Mutating a helical minibinder against Lactobacillus signal peptidase I

The chemical problem at this site on Lactobacillus signal peptidase I was how to cover a largely hydrophobic surface, spread over a helix, strands and loops, while accommodating the polar and charged groups within it. The binder was a 67-residue minibinder with three helices. Nothing here was measured: every structure and outcome is a prediction.

Target sequence: MALFYLLFTFILSNDVVSGISMQPNFEDRDRVISVKHTEVKRNDIVILKAPHRALYIKRVIGMPGDRIKFKNDVLYINNQKTAEPYLTEGKRLYANGALYTSDFTLDKLQVTHGIAKVPQDSYFVMGDHRNVSRDSREIGYVSKDKIIGVVKLRYWPLQKITTY

Starting binder: MELTEEEYMDLFVDYMMNDVLAEETAGFSEEEKEEAREELRKLFKILVDLLGDPKKAFEIAQAIFAQ

In the starting model, binder helix 1 lay against the target's R31, Y155, W156 and L158. Helix 2 met L153, Y155 and L158, while helix 3 reached from the target's N-terminal helix to L12, N14, I33 and Y155. Each round mutated the template, meaning the best design so far, and was compared with it.

1. L21P with E59N was disfavored by the calculation. Binder L21, in helix 1, had packed against the target's W156 and L158, and binder E59, in helix 3, against target Y5. The variant could not be placed reliably, so its new contacts were unknown. Proline lacks the backbone NH that a helix needs and was the natural suspect, but the shorter asparagine could also have contributed.

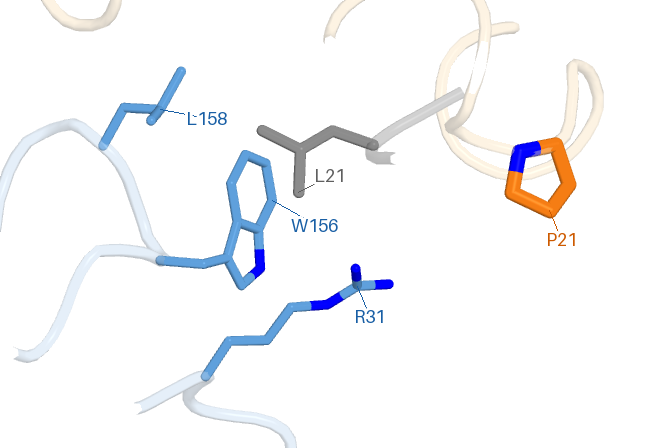
L21P overlaid on the template's pose near target R31, W156 and L158, with the old side chain in gray, the new one in orange and target residues in blue. Dashes in these pictures mark polar contacts in a single prediction; the text counts only contacts that most of the models share.

2. The calculation disfavored L21I plus E24M. Binder E24, also in helix 1, had formed a salt bridge with target R31 and rested against W156. Methionine cannot supply that charge, and isoleucine branches closer to the backbone than leucine does. Either change might have unsettled the fit around W156, though no trustworthy pose emerged to show it.

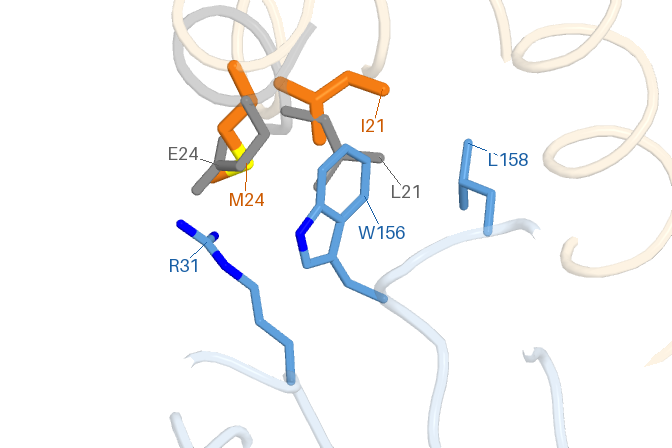
L21I and E24M beside target R31, W156 and L158.

3. L21P paired with E24A was disfavored as well, and the binding geometry was left uncertain. Alanine has neither the charge to pair with target R31 nor glutamate's reach along W156. With proline also replacing the leucine, both of these helix 1 contacts with the tryptophan were altered at once.

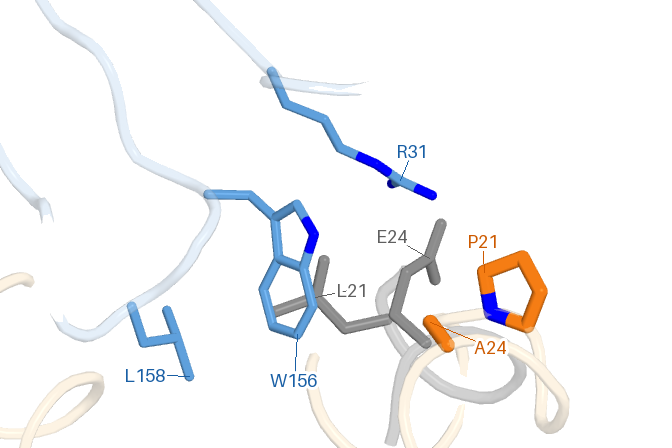
L21P and E24A superimposed on the template's pose, with target R31, W156 and L158.

4. For E24F with I60K, the calculation favored the template. Binder I60, in helix 3, had sat against the target's F4 and F8. Lysine brought a charge to that aromatic patch, while phenylalanine removed the one facing R31. Both looked like chemical mismatches, but the model gave no dependable placement and neither was tested alone.

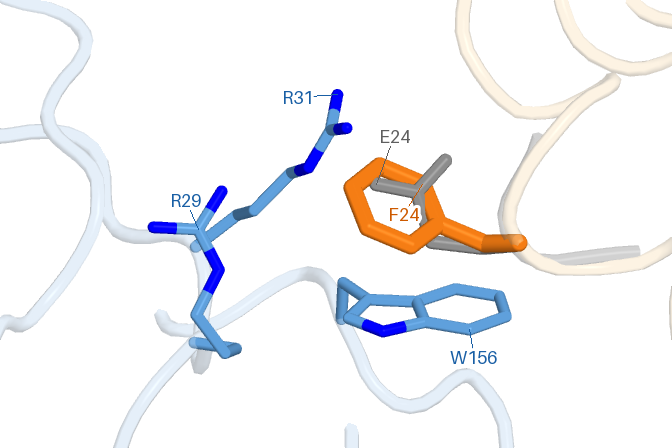
E24F laid onto the template's pose near target R29, R31 and W156.

5. A22P and E24I together were disfavored. Binder A22 had no consistent contact with the target, so a proline there would presumably have acted by distorting helix 1 between L21 and E24. Isoleucine also ruled out the salt bridge to target R31. The resulting complex was too uncertain to tell these effects apart.

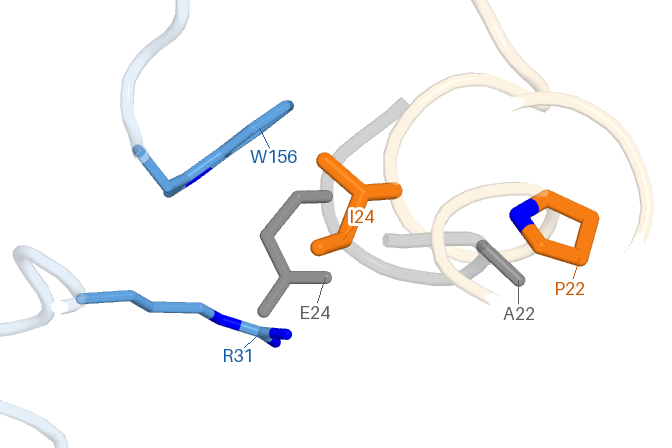
E24I and A22P with target R31 and W156.

6. The combination of M16L and E24H was disfavored by the calculation and yielded no reliable pose. Binder M16, in helix 1, had packed against target Y155, where a branched leucine might have fitted less easily than flexible methionine. Histidine is polar but normally carries no negative charge, making it an unlikely stand-in for glutamate opposite R31.

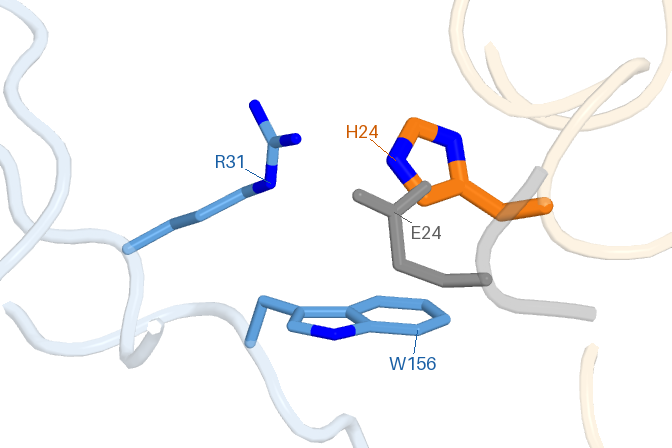
E24H next to target R31 and W156.

7. L21W, made alone, was disfavored. The leucine's contacts with target W156 and L158 gave way to an unresolved binding mode. Since nothing else changed, this result did belong to position 21. Hydrophobicity was evidently not enough, and the bulky indole may have been the wrong shape for the space.

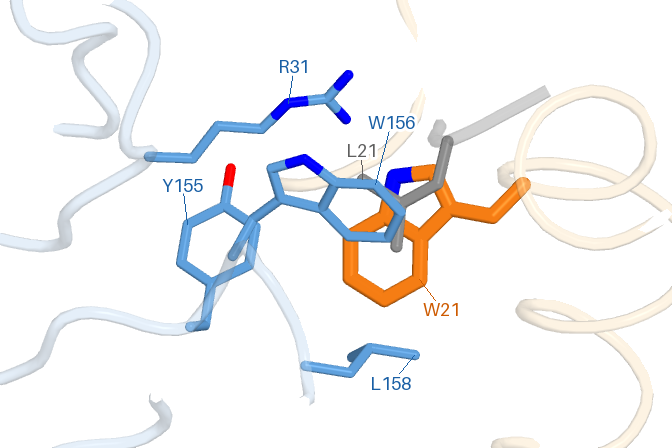
L21W among target R31, Y155, W156 and L158.

8. The calculation disfavored the single mutation E24Y. In principle, tyrosine could stack on target W156 or form a cation-pi interaction with R31, but no convincing complex was predicted. The simplest inference was that the salt bridge mattered, which also fitted the earlier replacements of E24, none of them acidic.

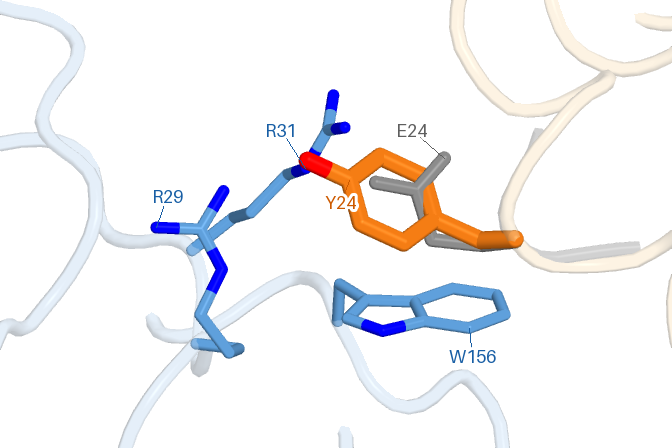
E24Y overlaid on the template's pose beside target R29, R31 and W156.

9. E39F with E59R was disfavored relative to the template. Binder E39, in helix 2, had touched the target's loop residue L158, probably through the carbons of its side chain. A phenyl ring might seem a natural partner for leucine, but it added bulk, while arginine reversed the charge beside target Y5. Without a credible pose, the cause stayed open.

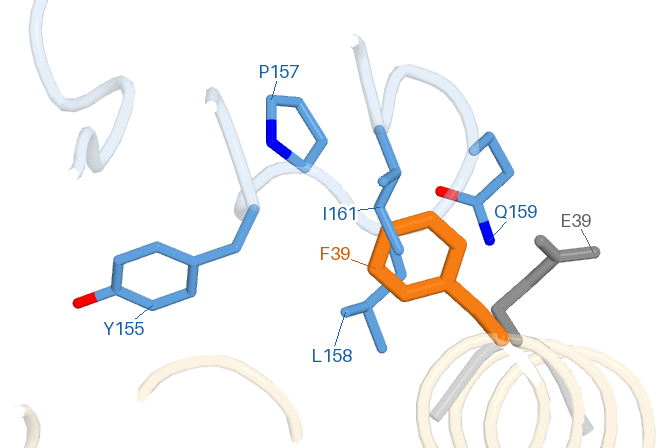
E39F on the template's pose, with target Y155, P157, L158, Q159 and I161.

10. Combining E39I and F65W gave a design that the calculation disfavored and could not position with confidence. Binder F65, in helix 3, had packed against target I33 and Y155, and tryptophan may have been too large there. Isoleucine was another hydrophobic replacement for the acid near L158, though its own effect could not be separated out.

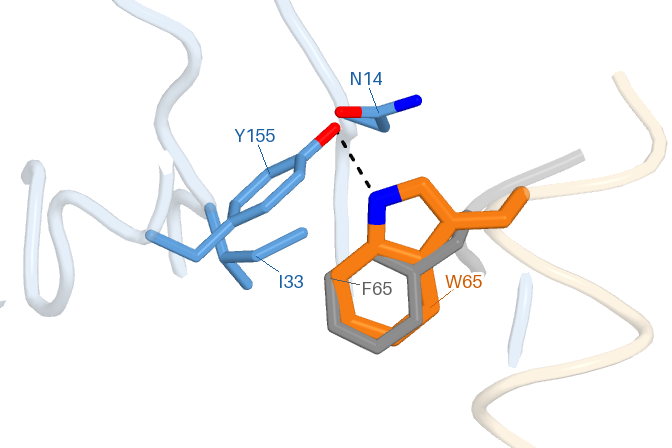
F65W near target N14, I33 and Y155.

11. L21M by itself was disfavored. Methionine is close to leucine in size and also nonpolar, yet no well-defined arrangement replaced the old packing on target W156 and L158. Taken with the other substitutions at this position, it suggested a preference for leucine's particular branched shape.

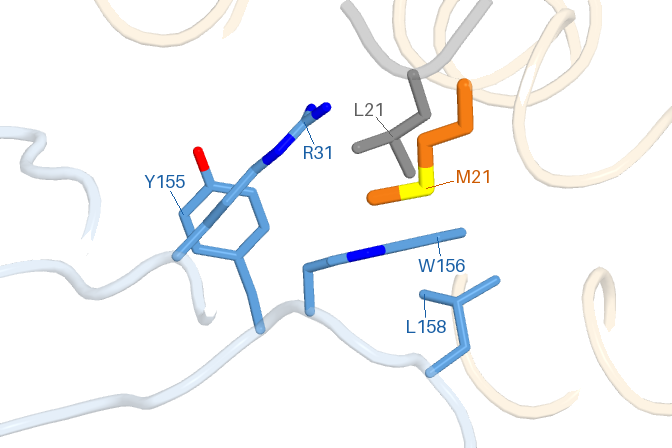
L21M with target R31, Y155, W156 and L158.

12. The calculation favored the template over L40M plus E59Q. Binder L40, in helix 2, had packed on target L158, and methionine made that side chain more flexible. Glutamine kept glutamate's length beside target Y5 but dropped its charge. The old contacts offered no clear reason why such mild changes left the pose unresolved.

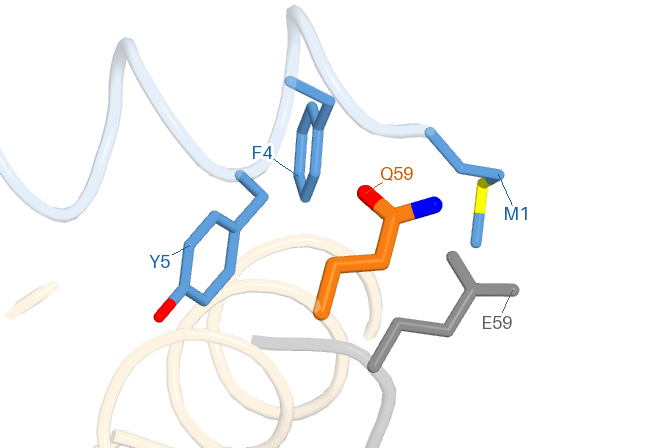
E59Q beside target M1, F4 and Y5.

13. A36I with E59V was disfavored, with no dependable model of the complex. Binder A36, in helix 2, had only grazed target L158, so isoleucine might have either filled a gap or crowded it. Valine shortened the side chain facing target Y5. Both new residues are beta-branched and suit helices less well than those they replaced, which may have added to the cost.

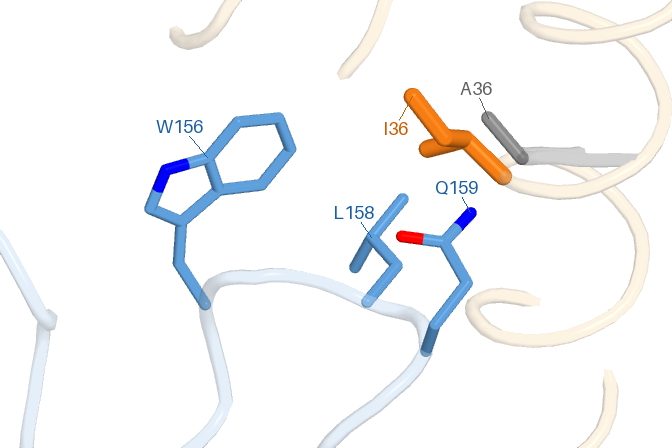
A36I superimposed on the template's pose near target W156, L158 and Q159.

14. E24S together with L43A was disfavored by the calculation. Binder L43, in helix 2, had covered the target's strand residues L153 and Y155. Alanine removed most of that nonpolar surface, and serine could not keep the salt bridge to R31. Either loss could have explained why the binder had no settled placement.

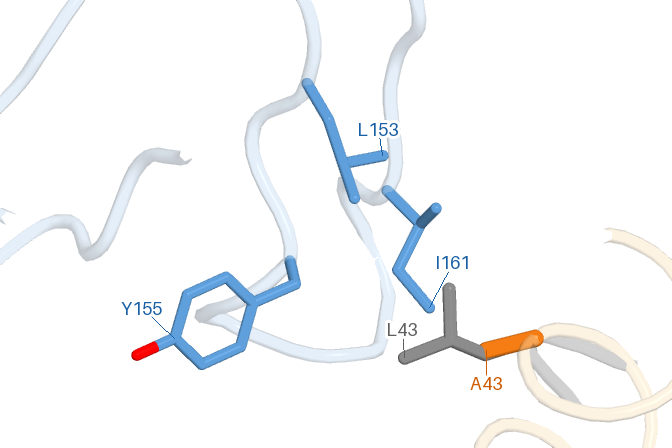
L43A laid onto the template's pose, with target L153, Y155 and I161.

15. E39D was favored by the calculation and became the new template. Aspartate packed against target L158 just as glutamate had, keeping the negative charge with one less methylene. A shorter acid may have sat more comfortably beside this loop, but the unchanged contact did not explain the gain.

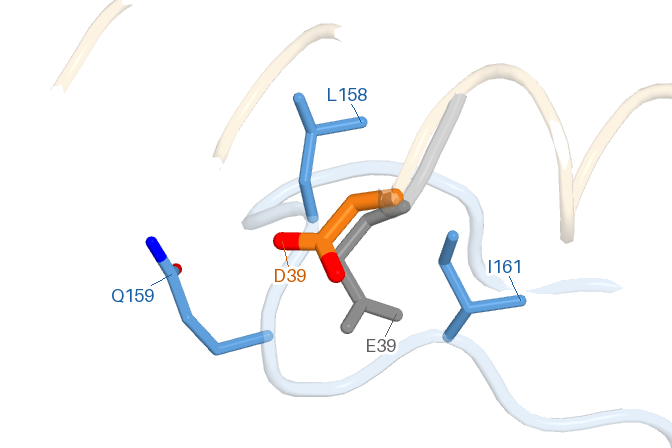
E39D near target L158, Q159 and I161.

16. The calculation favored F28Y plus I64V, and both were carried forward with D39. In the template, binder I64 in helix 3 had packed against target T9, L12 and I33. The smaller valine met F8 and L12 instead and kept the backbone hydrogen bond to N14. Binder loop residue F28 had lacked a stable target contact, whereas tyrosine brushed W156 and Q159. Binder E24 also gained packing against R31. A small reseating of the binder was plausible, but neither mutation could be credited separately.

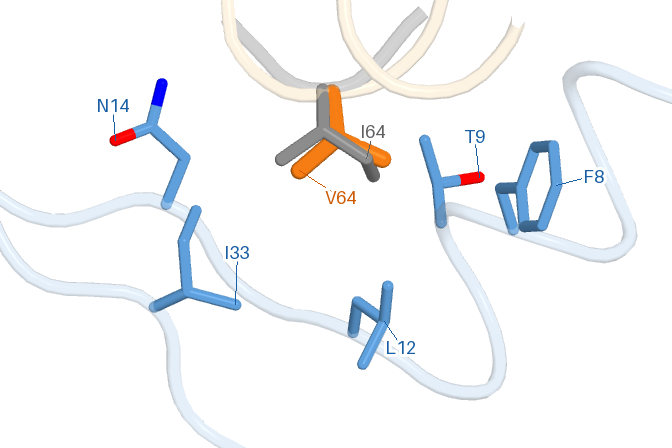
I64V among target F8, T9, L12, N14 and I33.

17. L43F with A66M was strongly disfavored, and the template stayed as it was. Binder L43 had by then been packing against target L153, Y155 and I161, while A66 in helix 3 had made only glancing contact with N14. Both replacements added bulk, and the predicted pose became unreliable. Alongside L43A, this was consistent with a space sized for leucine, although each test included a second mutation.

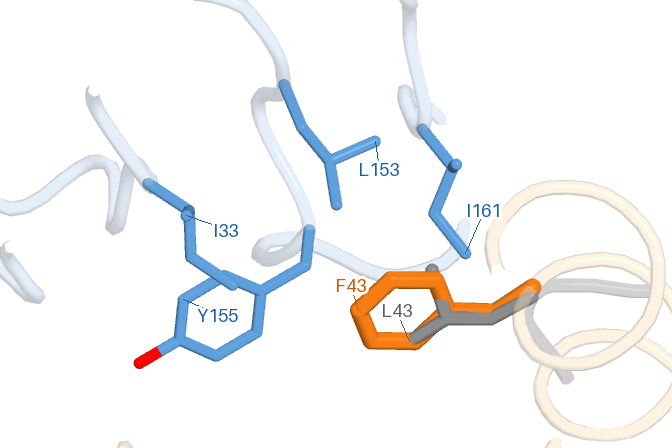
L43F beside target I33, L153, Y155 and I161.

18. Y15F with K56A was favored, and both mutations entered the template. Binder position 15, in helix 1, made no lasting target contact with either ring. In helix 3, K56 had lightly touched target F8, and alanine lightly touched Y5 instead. Elsewhere, binder V20 gained a backbone hydrogen bond to R31, I60 gained packing on Y5 and A63 on M1, while E24 lost its extra packing on R31 but kept the salt bridge. Removing a long, charged side chain may have helped helix 3 settle against the aromatic patch, but Y15F could equally have acted through the binder's fold.

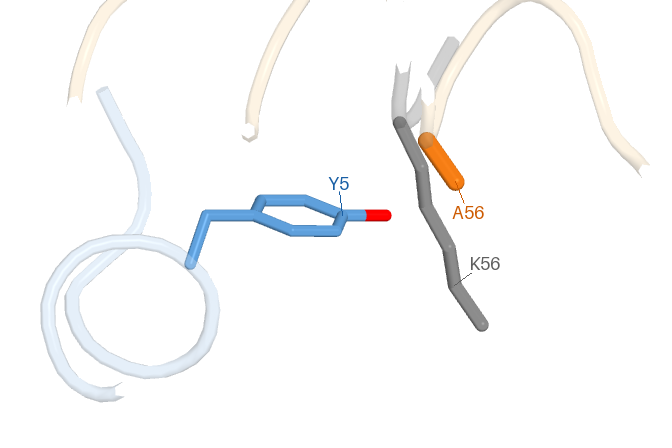
K56A next to target Y5.

The best design came from round 18 and carried Y15F, F28Y, E39D, K56A and I64V. The calculation favored it over the start by a wide margin and modelled its interface with confidence.

Final binder: MELTEEEYMDLFVDFMMNDVLAEETAGYSEEEKEEAREDLRKLFKILVDLLGDPKAAFEIAQAVFAQ

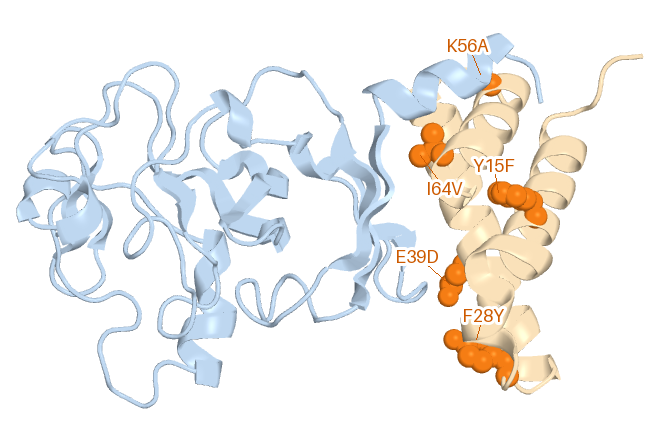
The final complex, with the target in pale blue, the binder in pale orange and side chains that differ from the start as orange spheres.

What the predictions favored against this target was closely fitted nonpolar packing, supported by well-placed polar groups. Around target W156 and L158, that meant leucine at binder position 21, accompanied by T25 and L40, and a short acid at 39. At 24 they favored glutamate to pair with target R31, which also formed a hydrogen bond with the backbone of binder V20. The preferences at 21, 24 and 39 were the best supported, because single mutations tested them.

With less direct evidence, the predictions favored keeping binder L43 against target L153 and I161, M16 against Y155, and F65 against I33 and Y155. Binder E59, I60, A63 and V64 covered the target's N-terminal stretch, including Y5, F8 and L12, with a small alanine nearby at 56. Target N14 formed hydrogen bonds with the binder backbone at 64 and 65, and binder Q67 hydrogen-bonded to the backbone of target L12.

The clearest things to avoid, by these predictions, were replacing L21, even with a similar hydrophobic residue, and giving up the acid at 24. Prolines in helix 1, lysine at 60, substitutions at 59, hydrophobic residues at 39, resizing 43 and enlarging 65 were also disfavored, but only in combination with other mutations, so those cautions were more tentative.